Interviewer: What is the target?

Designer: A SUKH-3 domain containing protein from Streptomycetaceae, possibly just one domain of it. The site spans strands, helices and loops.

Interviewer: The target sequence is: MTREGRALPDGWTVDRLRAHSGDTRAVALCPDRLVYVEDGSGGDPEPLHPSYVLAFGELCLVDHDGEWYMGSLRDDGSVACWASYGSDLAEAIRSL

The starting antibody Fv is: VH: QVQLVESGGGLIQPGGSLRLSCAVSGFPLFRGNDTWVRQAPGKGLEWVSVIKLMGKMYYADSVVGRFTISRDNSKNTLYLQMNSLRAEDTAVYYCASYAPTKGGDGKPAYWGQGTLVTVSS VL: DIQMTQSPSTLSASVGDRVTITCRASQSIDDELAWYQQKPGKAPKLLIYDASNLASGVPSRFSGSGSGTEFTLTISSLQPDDFATYYCQQEHESYKWTFGQGTKVDIK

How should I read the results?

Designer: Every structure and binding change is a computational prediction, not an observation. Numbering is sequential along each chain. Antibody residues carry HC or LC, for heavy or light chain; all others are the target's.

Interviewer: HC Arg31 forms a salt bridge with Glu38 and rests against Trp82; HC Pro100 grazes Tyr85. Do HC R31D and HC P100F weaken binding?

Designer: Yes, predicted binding is far weaker, with no reliable placement. Aspartate may repel Glu38, though either substitution could be responsible.

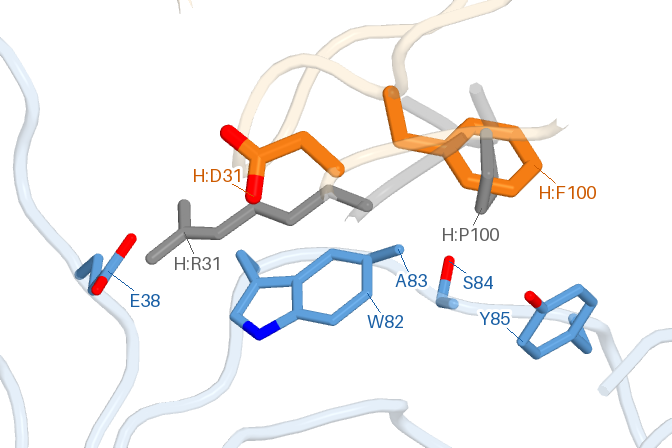
HC R31D and HC P100F on the earlier pose near Glu38, Trp82 and Tyr85, with old side chains gray, new ones orange and target residues blue. The close-ups each come from a single predicted structure, whose polar contacts are dashed; the text counts only contacts that most of the models share.

Interviewer: HC Phe30 brushes Ser72. Does HC F30L with HC R31K cost us binding?

Designer: Yes, a great deal in the model, and the pose is uncertain. Lysine keeps the charge, so arginine's shape or the neighboring ring may matter.

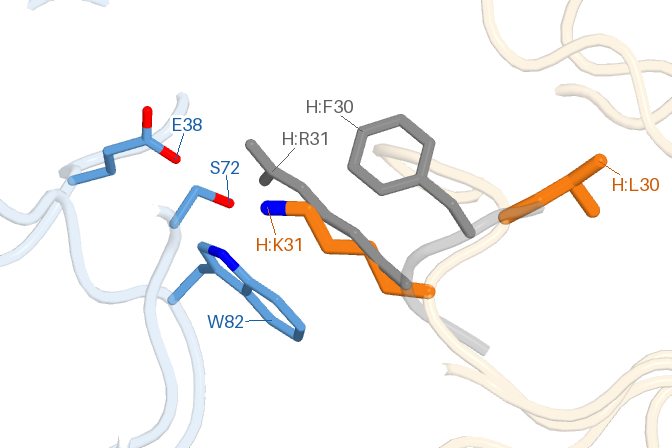
HC F30L and HC R31K near Glu38, Ser72 and Trp82.

Interviewer: In CDR-H2, HC Lys52 hydrogen-bonds to Arg94's backbone, and both it and HC Leu53 touch Leu96. Do HC K52R and HC L53G loosen the hold?

Designer: The predicted hold is greatly reduced, again without a dependable pose. Glycine probably strips away useful hydrophobic surface.

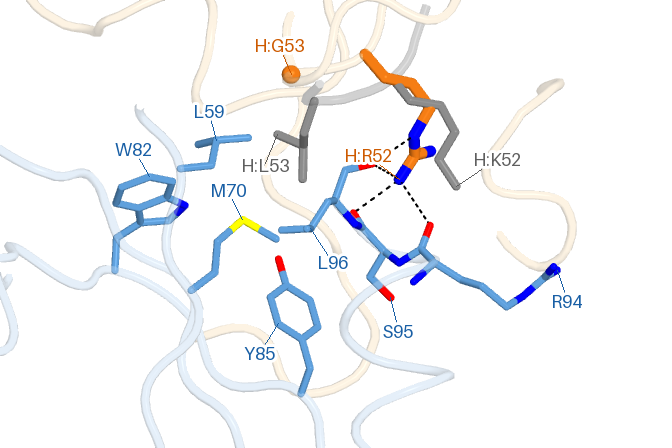
HC K52R and HC L53G near Arg94 and Leu96.

Interviewer: HC Met54 lies against Ser21, Leu59 and Leu96. Does HC K52L with HC M54F make a weaker binder?

Designer: Yes, weaker by prediction. The antibody sits differently, with HC Leu52 against Asp39 and HC Phe54 against Val37, Leu48, His64 and Tyr69. Losing lysine's hydrogen bond may unmoor the loop.

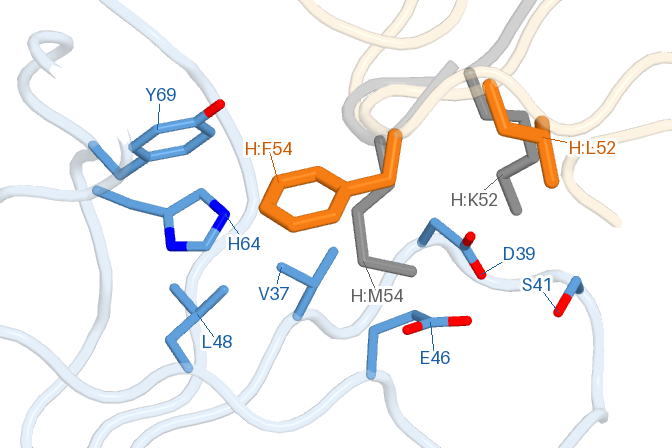
HC K52L and HC M54F near Val37, Asp39 and Tyr69, with the old binder laid onto the new pose.

Interviewer: HC Gly106, in CDR-H3, has no lasting target contact. Does HC G106E cost anything?

Designer: No, it gains predicted binding and becomes the baseline. The glutamate makes no lasting contact either. HC Leu53 now reaches Leu59, but the contacts offer no clear explanation.

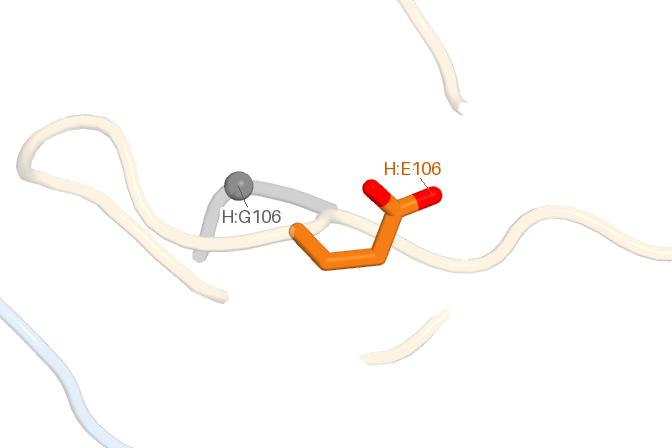
HC G106E, with the old binder laid onto the new pose and no target residue close enough to draw.

Interviewer: HC Arg31 still pairs with Glu38, near like-charged Arg74, and HC Pro100 now touches Met70. Do HC R31H and HC P100V reduce the hold?

Designer: Yes, the modelled hold is reduced. Histidine hydrogen-bonds to Trp82 and valine keeps Met70, but the salt bridge disappears, which may be the cause.

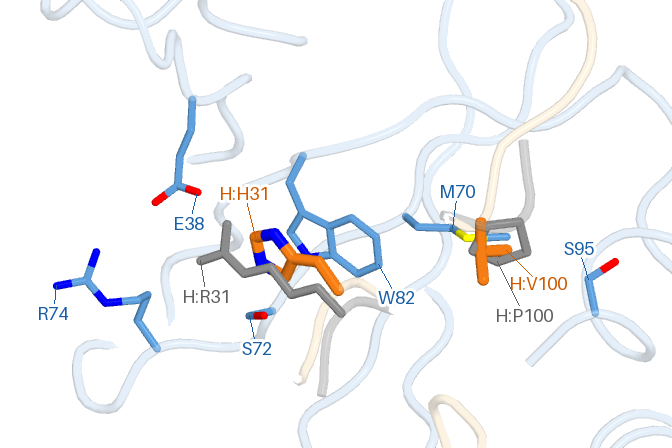
HC R31H and HC P100V near Glu38, Met70 and Trp82.

Interviewer: HC Leu53 touches Leu59 and Leu96. LC Glu93 pairs with Arg94, near like-charged Glu91. Do HC L53V and LC E93A weaken binding?

Designer: Yes, severely, the model says. Valine keeps both leucines and adds Met70, but alanine loses the salt bridge. The pose shifts and HC Lys102 leaves Tyr85 and Glu91, so lost charge pairing may contribute.

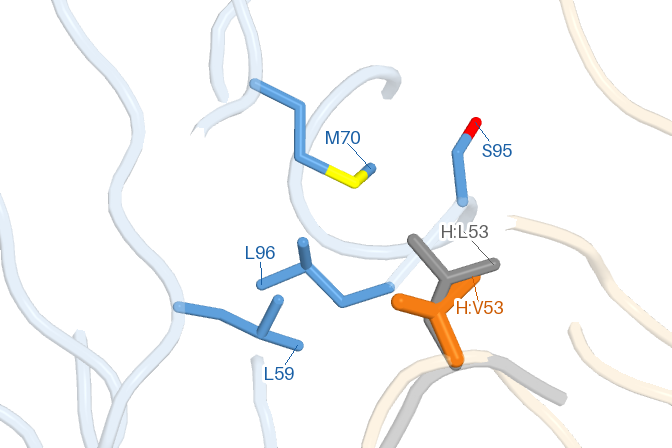
HC L53V near Leu59, Met70 and Leu96.

Interviewer: At the same positions, do HC L53G and LC E93L cost binding?

Designer: Yes, the predicted loss is large. Glycine scarcely reaches the leucines, and LC Leu93 makes no lasting contact. Both mutants remove the Arg94 salt bridge while shrinking HC Leu53, so either change could explain the losses.

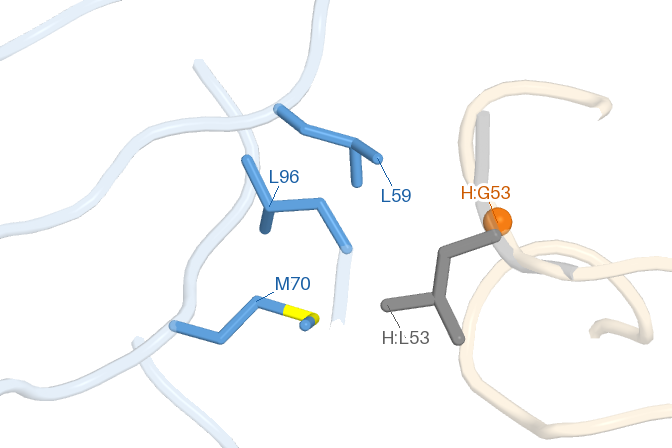
HC L53G near Leu59, Met70 and Leu96.

Interviewer: HC Gly103 has no stable contact. Does HC G103Y loosen the hold?

Designer: Yes, the expected hold is looser. Tyrosine meets Trp82, but the pose shifts, costing HC Pro100 its Met70 contact and HC Lys102 its Tyr85 contact. The ring seems to fit at its neighbors' expense.

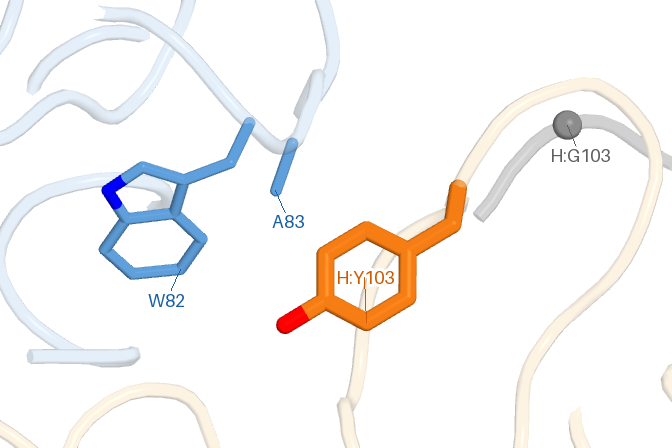
HC G103Y near Trp82 and Ala83, with the old binder laid onto the new pose.

Interviewer: HC Pro100 touches Met70, while HC Lys102 lies on Tyr85 and pairs with Glu91. Do HC P100H and HC K102I make a weaker binder?

Designer: No, a stronger one by prediction, and our new baseline. Histidine hydrogen-bonds to Tyr85 and touches Ser95. Isoleucine nestles among Val37, Tyr69, Trp82 and Ala83, while the backbones of HC Thr101 and HC Gly103 bond to Ser84. Together, hydrophobic burial and strand pairing apparently outweigh the lost salt bridge.

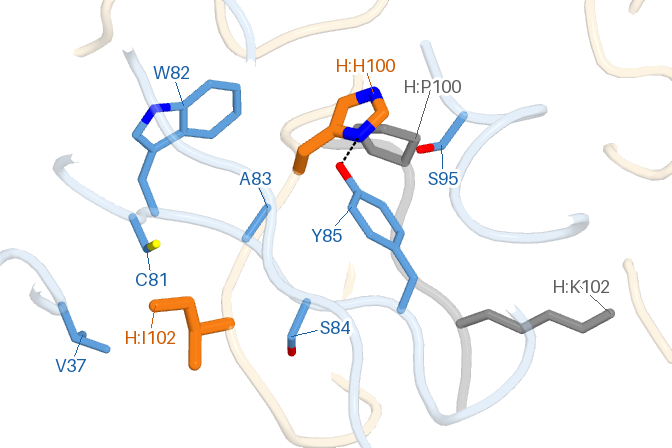
HC P100H and HC K102I near Val37, Trp82, Ser84 and Tyr85, with the old binder laid onto the new pose.

Interviewer: Given those contacts, do HC H100F and HC I102V cost anything?

Designer: Yes, computed binding falls. Phenylalanine touches Met70 and Ser95 but lacks the Tyr85 hydrogen bond, and the shorter valine misses Tyr69. Either loss could matter.

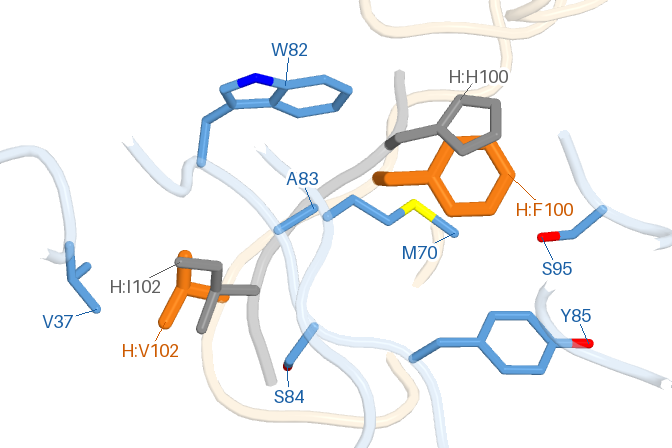
HC H100F and HC I102V near Met70, Trp82 and Tyr85.

Interviewer: HC Phe30 skims Ser72 and Trp82, and HC Gly103 has its Ser84 bond. Do HC F30L and HC G103P reduce the hold?

Designer: Yes, sharply in the prediction. Leucine has no stable contact. Proline touches Ser84 but loses the bond, plausibly because it has no backbone NH.

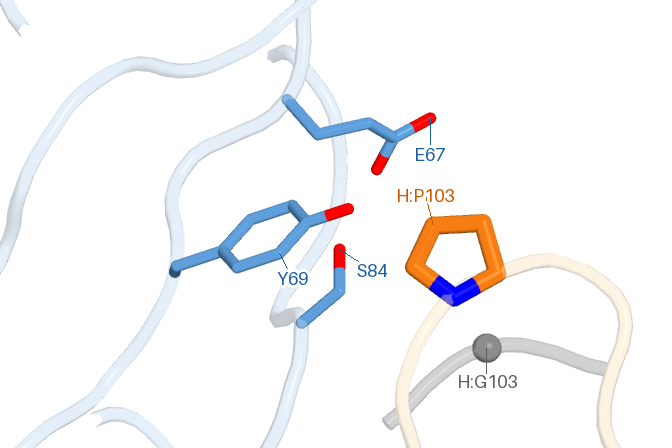
HC G103P near Glu67, Tyr69 and Ser84.

Interviewer: HC Thr101 pairs backbone to backbone with Ser84. Does HC T101I weaken binding?

Designer: Yes, predicted binding is far weaker. Isoleucine's backbone still bonds to Ser84, but HC His100 and HC Gly103 lose their hydrogen bonds. The extra bulk probably unseats the loop.

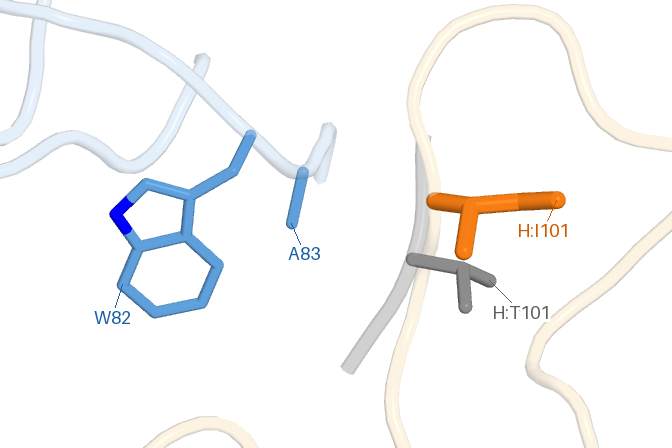
HC T101I near Trp82 and Ala83.

Interviewer: HC Leu29 has no lasting contact, and HC Gly103 offers only its backbone bond. Do HC L29I and HC G103R cost binding?

Designer: No, modelled binding rises, and both enter the baseline. Arginine keeps the Ser84 bond, lies along Ser84, Tyr85 and Gly86, and forms a salt bridge with Glu67. HC Ile29 stays off the target, so arginine is the likelier contributor, though it isn't isolated.

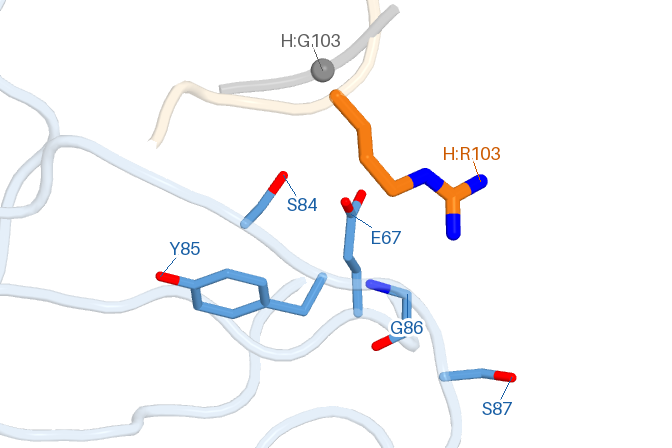
HC G103R near Glu67, Ser84, Tyr85 and Gly86.

Interviewer: HC Arg31 still engages Glu38 and Trp82. Does HC R31I alone loosen the hold?

Designer: Yes, the predicted hold slackens. Isoleucine keeps Trp82 but cannot pair with Glu38, suggesting that the salt bridge is worth the nearness to Arg74.

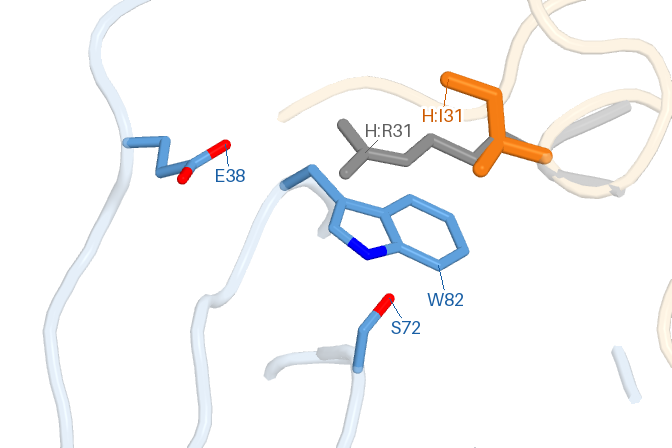
HC R31I near Glu38, Ser72 and Trp82.

Interviewer: HC Met54 now touches Ser21, Phe56 and Leu96, and HC Thr101 still pairs with Ser84. Do HC M54L and HC T101A weaken binding?

Designer: No, predicted binding is about unchanged, and the baseline stays. Leucine loses Ser21 but keeps Phe56 and Leu96, adding a backbone bond to Leu96. Alanine preserves the Ser84 pairing, so threonine's hydroxyl seems dispensable.

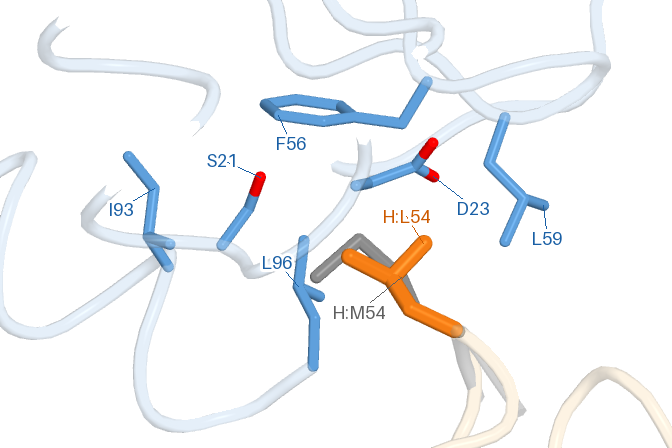
HC M54L near Ser21, Phe56 and Leu96.

Interviewer: HC Ile102 sits against Tyr69, Trp82 and Ala83, and HC Arg31 pairs with Glu38. Do HC R31G and HC I102T cost us binding?

Designer: Yes, heavily in the model, leaving no trustworthy pose. Removing the salt bridge and putting a hydroxyl into a hydrophobic patch probably both hurt.

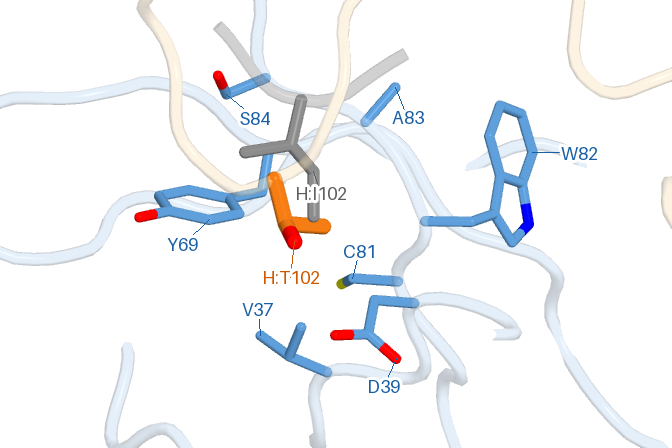
HC I102T near Tyr69, Trp82 and Ala83.

Interviewer: Which design comes out best?

Designer: The one carrying HC L29I, HC P100H, HC K102I, HC G103R and HC G106E. It is predicted to bind far better than the start, with a confidently modelled interface.

Its sequence is: VH: QVQLVESGGGLIQPGGSLRLSCAVSGFPIFRGNDTWVRQAPGKGLEWVSVIKLMGKMYYADSVVGRFTISRDNSKNTLYLQMNSLRAEDTAVYYCASYAHTIRGDEKPAYWGQGTLVTVSS VL: DIQMTQSPSTLSASVGDRVTITCRASQSIDDELAWYQQKPGKAPKLLIYDASNLASGVPSRFSGSGSGTEFTLTISSLQPDDFATYYCQQEHESYKWTFGQGTKVDIK

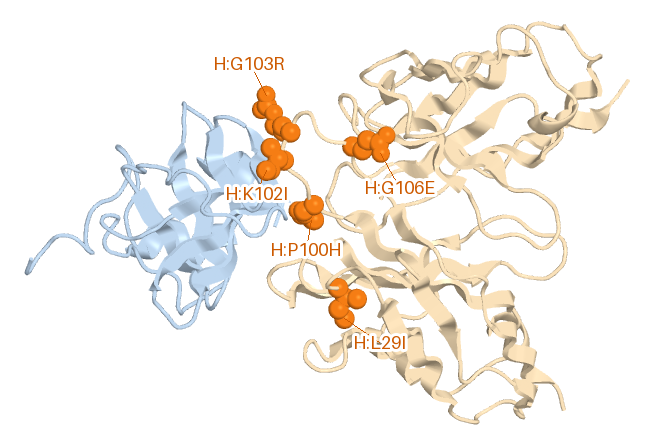
The final complex, with the target pale blue, the binder pale orange and side chains that differ from the start as orange spheres.

Interviewer: What does this target want from a binder?

Designer: The predictions favor CDR-H3 bonding through its backbone to Ser84, with histidine at HC 100 for Tyr85, a small residue at HC 101, hydrophobic isoleucine at HC 102 for Tyr69, Trp82 and Ala83, and arginine at HC 103 for Glu67. They also favor HC Arg31 facing Glu38, HC Lys52 bonding to Arg94's backbone, leucine at HC 53 and methionine or leucine at HC 54 around Leu96, and HC Glu106 for unclear reasons.

They disfavor replacing HC Arg31, adding bulk at HC 101, and tyrosine at HC 103. On evidence from paired substitutions only, they also discourage proline at HC 103, shrinking HC Phe30, HC Leu53 or HC Ile102, and removing the charge of LC Glu93.